# Questions for a Designed Interface: A Minibinder and a Viral CRAL-TRIO Domain

The target is a CRAL-TRIO domain-containing protein from a viral metagenome.

Target sequence: MNGIIVDKNIMTIDIITLLNLRSNNISDNTIINHISSFLQSINVLIINIGKTLTISKIEKNLSFIKKIAIMFYSFQDLNIKSCKLINTPSSFSSIFKFVKPLLTKNALDVIEFEAAPKSECLF

Starting binder: DLDLSDLFSPEEQRAIEAYIRRKMREHPEFARYYRRNMRKLRRGSRRIRRILKTIHLSAYLPVAQANR

A model of the two together, with the target as the first chain:
Amino acid sequence: MNGIIVDKNIMTIDIITLLNLRSNNISDNTIINHISSFLQSINVLIINIGKTLTISKIEKNLSFIKKIAIMFYSFQDLNIKSCKLINTPSSFSSIFKFVKPLLTKNALDVIEFEAAPKSECLF
Amino acid sequence: DLDLSDLFSPEEQRAIEAYIRRKMREHPEFARYYRRNMRKLRRGSRRIRRILKTIHLSAYLPVAQANR
Repeated sequence: MNGIIVDKNIMTIDIITLLNLRSNNISDNTIINHISSFLQSINVLIINIGKTLTISKIEKNLSFIKKIAIMFYSFQDLNIKSCKLINTPSSFSSIFKFVKPLLTKNALDVIEFEAAPKSECLF
Repeated sequence: DLDLSDLFSPEEQRAIEAYIRRKMREHPEFARYYRRNMRKLRRGSRRIRRILKTIHLSAYLPVAQANR
């Protein structure tokens, strides 16, 4: 499926590509079921956010974001050891600071930002 | 405050609220952590608060339904 690449124990998800699938009438359940079929077999999750992702785009797809979040939190025994969020827009890390406290401890222990555009120099 | 009825049913929202209230009573350290972070969320615009609250409720819905 475009936007989801599984190589052994590593899953890569391209968020903008998945949102484009929805715009081309691929059902949310089709996407969710595909991702779900690999979740218990992977150790590494890479989520490509994409620098062009906007708040407006997220808001328009909020029901899908909800389903993705629920899918991840529905599994009690995931073996995900590392989850990297890459290519994040500059505003994303600020928003995620508010999300982190609302996540479960297991999620917090594995999520890292990767290759944020030197936003750590940030102010 | 924010209306999320288009994303979560009243039953789902009640289940999440009940779970969070119980967890806050049973774990004072969680209660302090939760209150501190909910205060931070009030700083955002209505759009950002709606997004963040959706993610928040989504994180707790499965465990709230499993522990009913």

Every structure and effect described here is computed from models of the interface; none has been measured in an experiment.

1. What happens when a small side chain facing the target becomes a charged one? The first candidate puts glutamate in place of Ala59, on the binder's third helix, where the alanine rests against the target's Tyr73. The change is predicted to destabilize the complex severely. The model finds no placement it can trust, so there are no new contacts to read. A likely reason is that a negative charge is costly beside an aromatic ring.

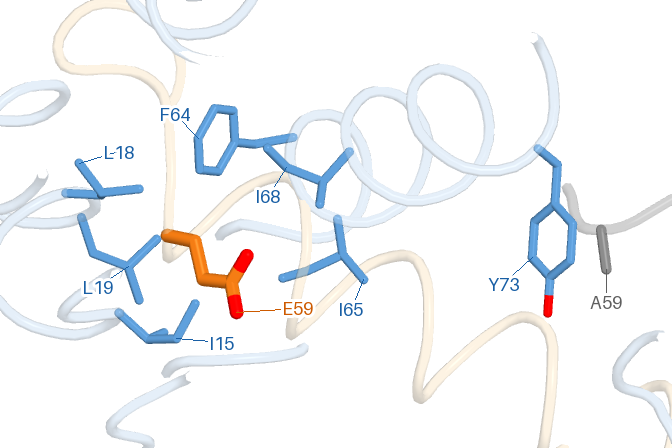
Glutamate (orange) in place of the binder's Ala59 (gray), with target residues (blue) including Tyr73, Ile65 and Phe64. Only one of the repeated predictions is pictured each time, with dashes for its possible hydrogen bonds; the text follows the consensus of the predictions, so the two can differ.

2. Can the same spot take a shorter acid if its neighbors change too? This candidate combines valine in place of Leu41, aspartate in place of Ser58 and aspartate in place of Ala59. In the baseline, Leu41 on helix 2 touches the target's Leu102, Ser58 makes only light contact around Lys66, Ala69, Ile70 and Tyr73, and Ala59 meets Tyr73. The trio underperforms the baseline in silico by a wide margin, again without a reliable pose. Two new acids near largely nonpolar residues may be the problem, but the three changes cannot be separated.

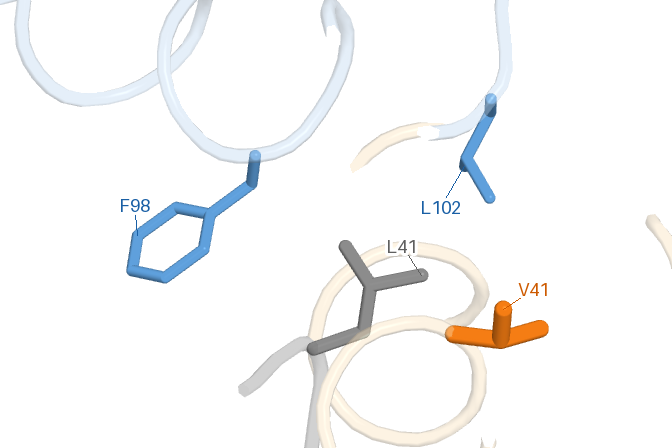
Valine in place of the binder's Leu41, near the target's Phe98 and Leu102.

3. How much does a greasy residue in the middle of helix 3 matter? Here glutamate stands in place of Leu52, which lies against the target's Phe98 and Val99. Predicted binding is far weaker, and the modelled complex loses its defined arrangement. Phe98 and Val99 offer nothing to balance a charge, which probably explains the loss.

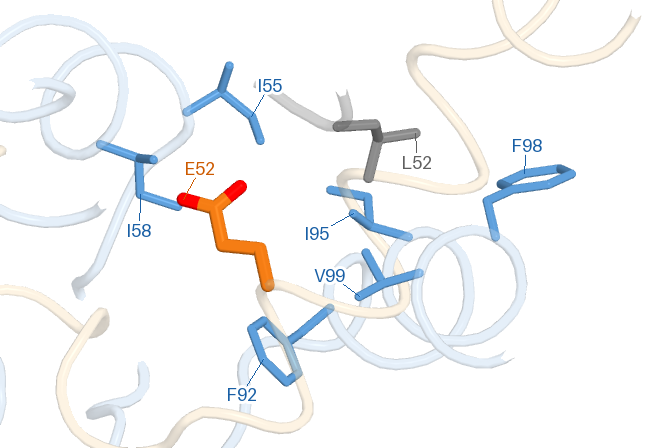
Glutamate in place of the binder's Leu52, near target residues including Ile95, Phe98 and Val99.

4. Could an acid at position 58 make use of the target's nearby Lys66? The next candidate has glutamate in place of Ser58 alone. The serine only grazes Lys66, Ala69, Ile70 and Tyr73. The change is predicted to diminish binding drastically, with no dependable pose. An opposite charge close by is evidently not enough in the model; perhaps the larger, charged side chain sits poorly among the nonpolar neighbors.

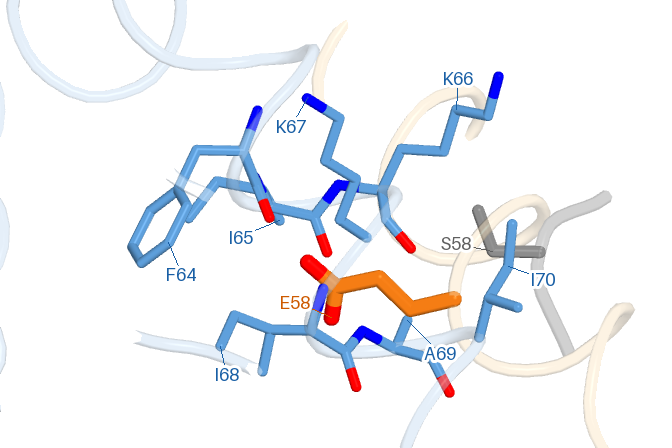
Glutamate in place of the binder's Ser58, near target residues including Lys66, Ala69 and Ile70.

5. Does reversing a charge matter away from the contact surface? Arginine replaces Glu17 on helix 1, a residue with no lasting contact to the target. Predicted binding is essentially unchanged, and the baseline stays. Arg17 does not reach the target either, so the swap has little to act on.

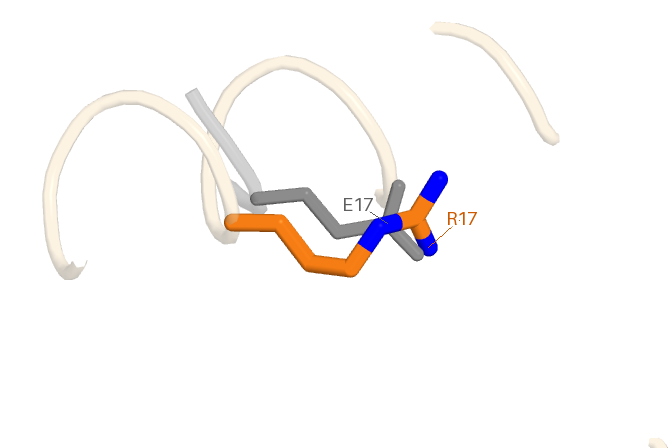
Arginine in place of the binder's Glu17, with no target residue close enough to be drawn.

6. What if position 59 grows without gaining a charge? Isoleucine takes the place of Ala59, whose only steady partner is the target's Tyr73. This candidate is predicted to stabilize the complex, and it becomes the new baseline. Ile59 keeps Tyr73 and adds Leu102, while the neighboring Ser58 now settles against Lys66 and Thr54 lets go of that lysine. The extra nonpolar surface plausibly accounts for the gain.

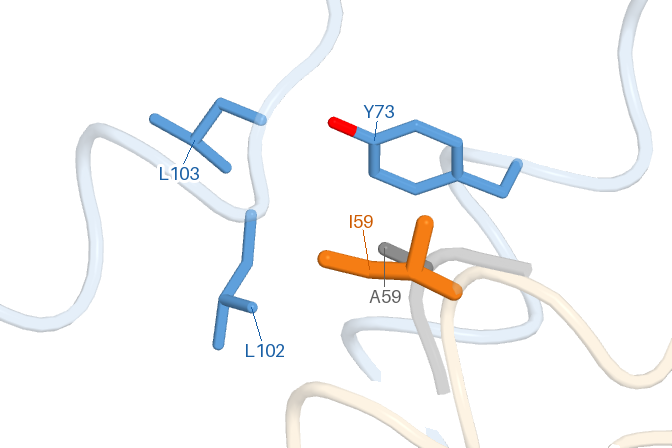
Isoleucine in place of the binder's Ala59, near the target's Tyr73, Leu102 and Leu103.

7. Can the end of helix 3 be rebuilt with other nonpolar side chains? This candidate joins threonine in place of Ser9, methionine in place of His56 and valine in place of Pro62. Ser9, in a loop, has no steady contact; His56 touches the target's Leu102, and Pro62 touches Tyr73. Together the changes are predicted to destabilize the complex strongly. The binder shifts to a different pose in which Met56 has no firm partner and Val62 only skims Leu102. Which change is responsible remains open.

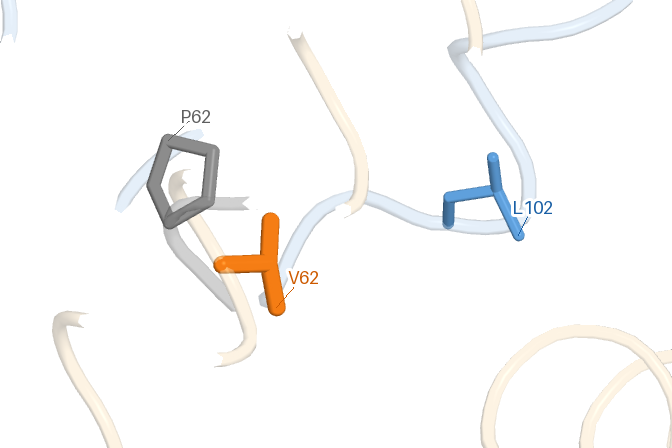
Valine in place of the binder's Pro62, near the target's Leu102.

8. Is a small, partly polar side chain enough at position 51? Threonine replaces Ile51 on helix 3, which sits against the target's Ile58, Glu59 and Leu62. Predicted binding is much weaker, and no convincing pose emerges. Threonine offers less nonpolar surface than isoleucine and adds a hydroxyl, a poor trade beside Ile58 and Leu62.

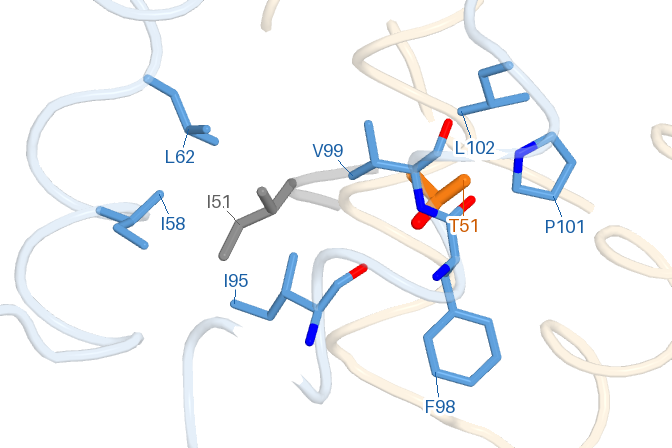
Threonine in place of the binder's Ile51, near target residues including Ile58, Leu62 and Ile95.

9. Does the charge of a lysine beside an aromatic ring matter? Threonine replaces Lys40 on helix 2, which lies along the target's Phe98. In silico, the candidate performs about as well as the baseline, which is kept. Thr40 still touches Phe98, suggesting that neither the lysine's length nor its charge is essential here.

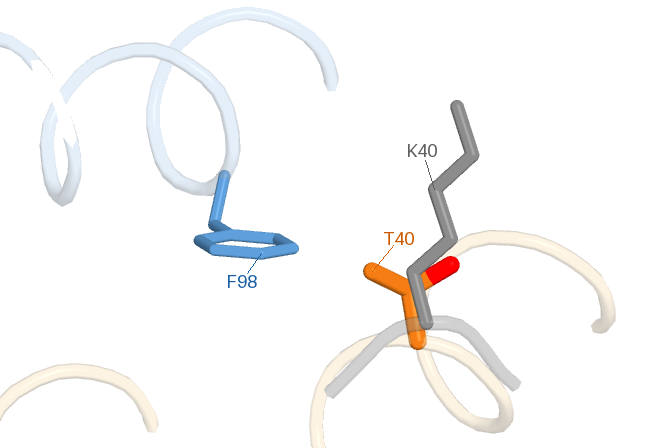
Threonine in place of the binder's Lys40, near the target's Phe98.

10. What does a single hydroxyl contribute? Phenylalanine replaces Tyr33 on helix 2, where the tyrosine meets the target's Pro101. The computed effect is neutral, and the baseline stands. Phe33 holds the same proline, so the shared aromatic ring probably does most of the work.

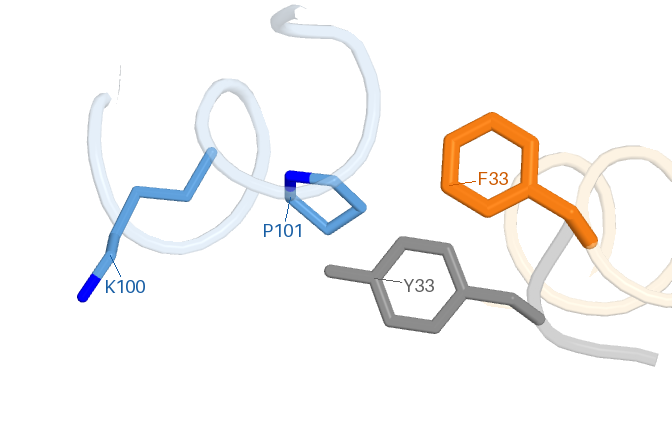
Phenylalanine in place of the binder's Tyr33, near the target's Lys100 and Pro101.

11. If position 40 can lose its charge, does it profit from a long nonpolar side chain? Methionine now replaces Lys40, again starting from contact with the target's Phe98. Predicted binding is about the same, so nothing is carried forward. Met40 also stays against Phe98; keeping that one contact seems to be all this position offers.

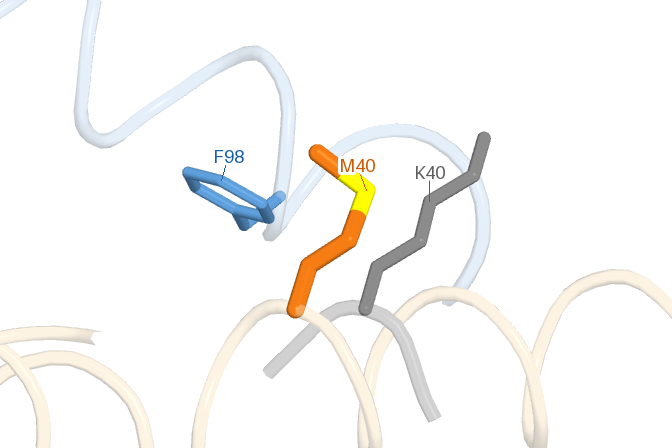
Methionine in place of the binder's Lys40, near the target's Phe98.

12. Can several nonpolar side chains be reshaped at once? This candidate has valine in place of Leu7, isoleucine in place of Leu41 and methionine in place of Ile48. Loop residue Leu7 touches the target's Leu62 and Ser63, and its backbone hydrogen-bonds to Lys66; Leu41 has no steady partner in this baseline; Ile48, on helix 3, touches the target's Ile55. The set is predicted to boost binding and becomes the new baseline. Val7 keeps the backbone bond and Leu62, Ile41 reaches Phe98, and Met48 adds Ile95. Elsewhere, Glu12 gains a salt bridge with Lys66, and Arg50 gains one with Glu59. These contacts fit the improvement, but credit belongs to the set.

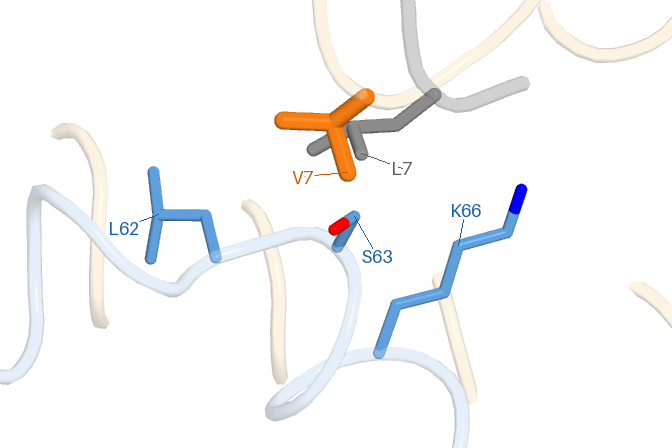
Valine in place of the binder's Leu7, near the target's Leu62, Ser63 and Lys66.

13. What does the proline near the end of helix 3 do by itself? Valine replaces Pro62, which in this baseline makes only faint contact with the target's Ile70. The change is predicted to destabilize the complex severely. The binder takes up another pose, with Val62 lightly touching Leu102, Leu103 and Thr104. So slight a contact does not explain so large a loss; the proline's rigidity may help hold the local shape.

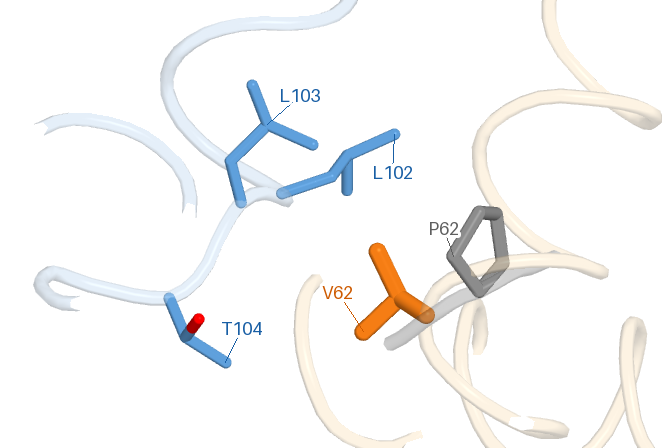
Valine in place of the binder's Pro62, near the target's Leu102, Leu103 and Thr104.

14. Is one positive charge as good as another? Lysine replaces Arg50 on helix 3, which forms a salt bridge with the target's Glu59 and rests on Leu62. The candidate underperforms the baseline in silico. Lys50 keeps Leu62 but loses the salt bridge, a plausible cause of the decline.

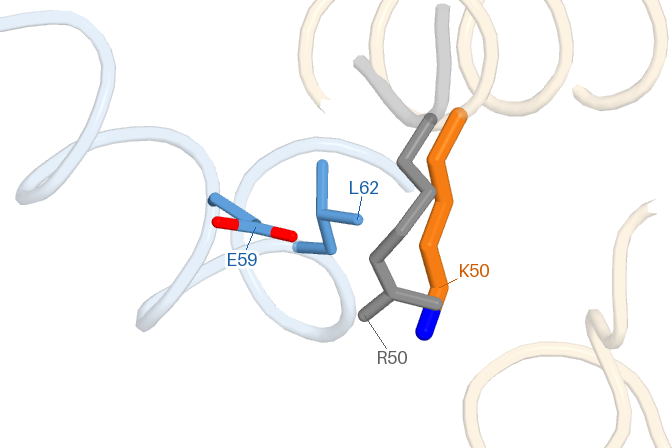
Lysine in place of the binder's Arg50, near the target's Glu59 and Leu62.

15. Can nonpolar bulk be redistributed along helix 3? The changes are arginine in place of Lys40, alanine in place of the binder's Ile55 and methionine in place of Ile59. Lys40 has no steady contact in this baseline, Ile55 touches the target's Ile65 and Val99, and Ile59 touches Tyr73 and Leu102. Predicted binding is weaker. Arg40 finds Pro101, but Ala55 merely brushes Ala69, and Met59 has only a loose hold on Tyr73. Lost nonpolar contact is a reasonable explanation, though the share of each change is unknown.

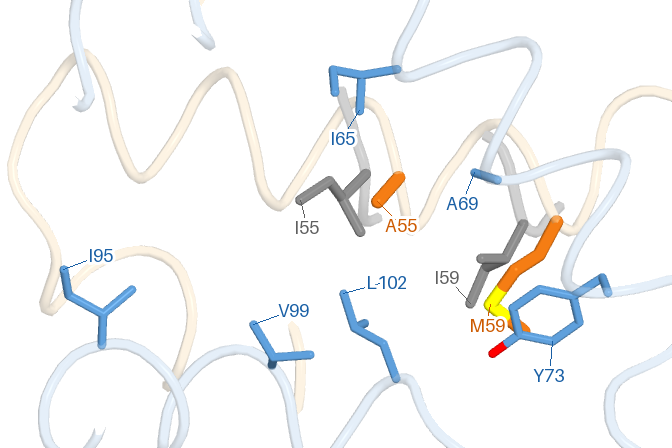
Alanine in place of the binder's Ile55 and methionine in place of Ile59, near target residues including Ile65, Tyr73 and Val99.

16. Does position 51 accept a large aromatic ring? Phenylalanine replaces Ile51, which touches the target's Ile55, Ile58, Glu59, Leu62 and Ile95. Predicted binding barely moves, and the baseline remains. Phe51 keeps Ile58 and Leu62 and gains Ile65, but gives up the other three. One nonpolar side chain appears to stand in for another, with gains and losses roughly balanced.

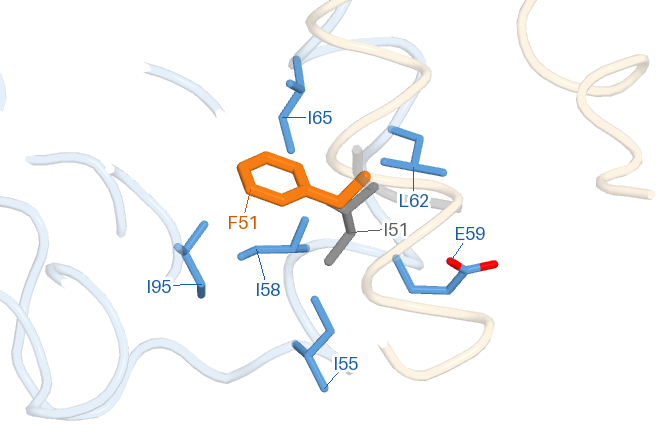
Phenylalanine in place of the binder's Ile51, near target residues including Ile58, Leu62 and Ile65.

17. And does position 52 accept a ring that carries a hydroxyl? Tyrosine replaces Leu52, which lies against the target's Ile95 and Phe98. The candidate comes out level with the baseline, which is retained. Tyr52 keeps Phe98 and exchanges Ile95 for Leu102. Its ring probably supplies enough nonpolar surface to make up for what leucine provided.

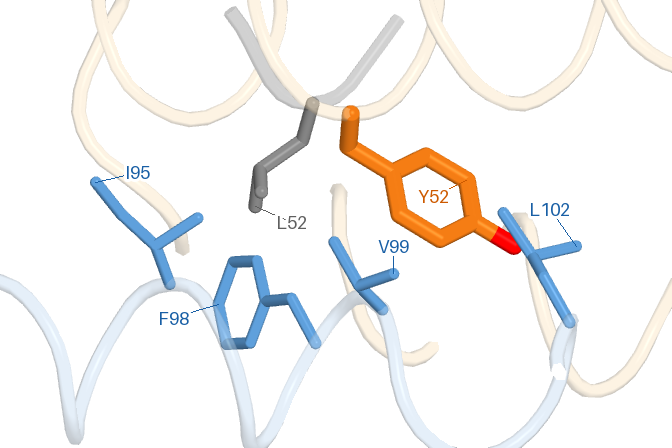
Tyrosine in place of the binder's Leu52, near the target's Ile95, Phe98, Val99 and Leu102.

18. Does a change that was neutral before stay neutral once its surroundings differ? Phenylalanine again replaces Tyr33, which now touches the target's Leu102. This time the change is predicted to stabilize the complex, and it gives a new baseline. Phe33 touches both Pro101 and Leu102, a nonpolar setting that suits a plain ring. Why the benefit appears only in this context is not clear from the contacts.

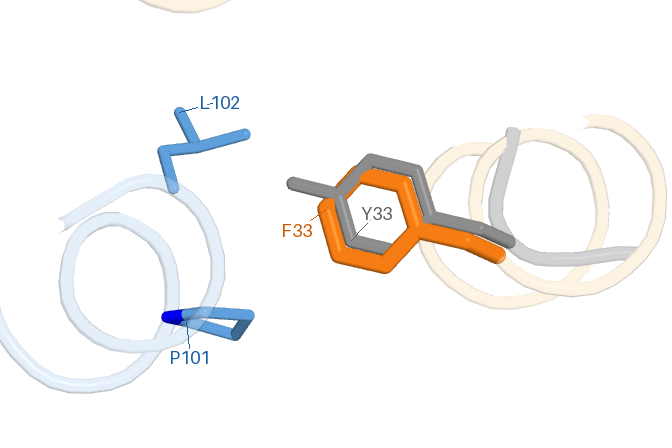
Phenylalanine in place of the binder's Tyr33, near the target's Pro101 and Leu102.

19. Can three positions on helices 2 and 3 change together in this baseline? The candidate has threonine in place of Lys40, methionine in place of His56 and valine in place of Pro62; the original residues touch the target's Phe98, Leu102 and Ile70 respectively. Predicted binding is far weaker, and the pose cannot be trusted. The trio does not reveal its culprit, though valine at position 62 was also damaging when tested alone.

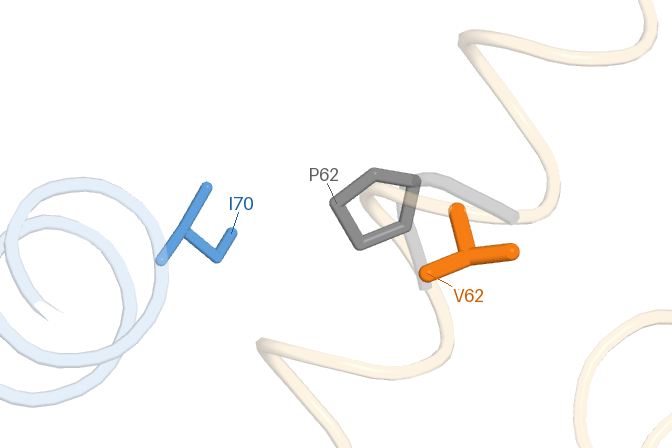
Valine in place of the binder's Pro62, near the target's Ile70.

The best design overall is therefore the baseline from candidate 18. It carries Val7, Phe33, Ile41, Met48 and Ile59, and its computed binding is far stronger than the starting binder's.

Final binder: DLDLSDVFSPEEQRAIEAYIRRKMREHPEFARFYRRNMRKIRRGSRRMRRILKTIHLSIYLPVAQANR

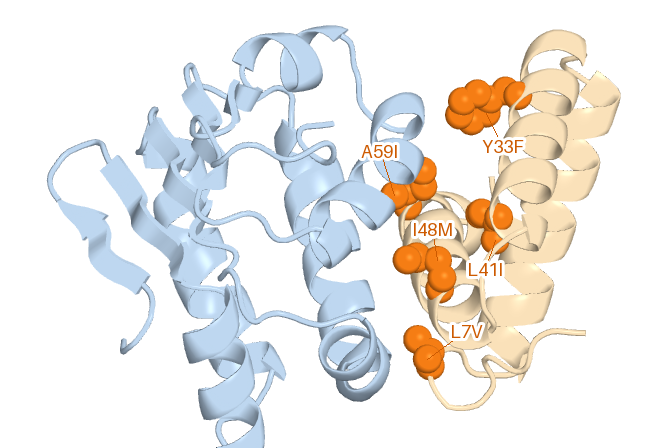
The whole final complex, with the target in pale blue, the binder in pale orange and the side chains that differ from the start as orange spheres.

What, then, does this target want from a binder? The predictions favor a nonpolar face on helix 3. Positions 51 and 52 do best with sizeable, largely nonpolar side chains: phenylalanine and tyrosine, respectively, are tolerated there, whereas threonine at 51 and glutamate at 52 are not. Position 59 favors isoleucine over alanine and rejects glutamate. Ile55 probably helps as well, but its replacement was tested only in company.

Beside that face, the predictions favor arginine at 50 to pair with the target's Glu59, and an aromatic residue at 33, with phenylalanine ahead in the later context. Position 58 is best left as serine, since glutamate fails there despite the nearby Lys66. Pro62 is worth keeping even though its contacts are slight. Val7, Ile41 and Met48 work as a set, with their separate merits unknown, and His56 has never been tested alone. Position 40 is forgiving as long as the side chain can rest on Phe98, and position 17 matters little. Above all, the models advise against placing acids where the binder meets the target's nonpolar surface.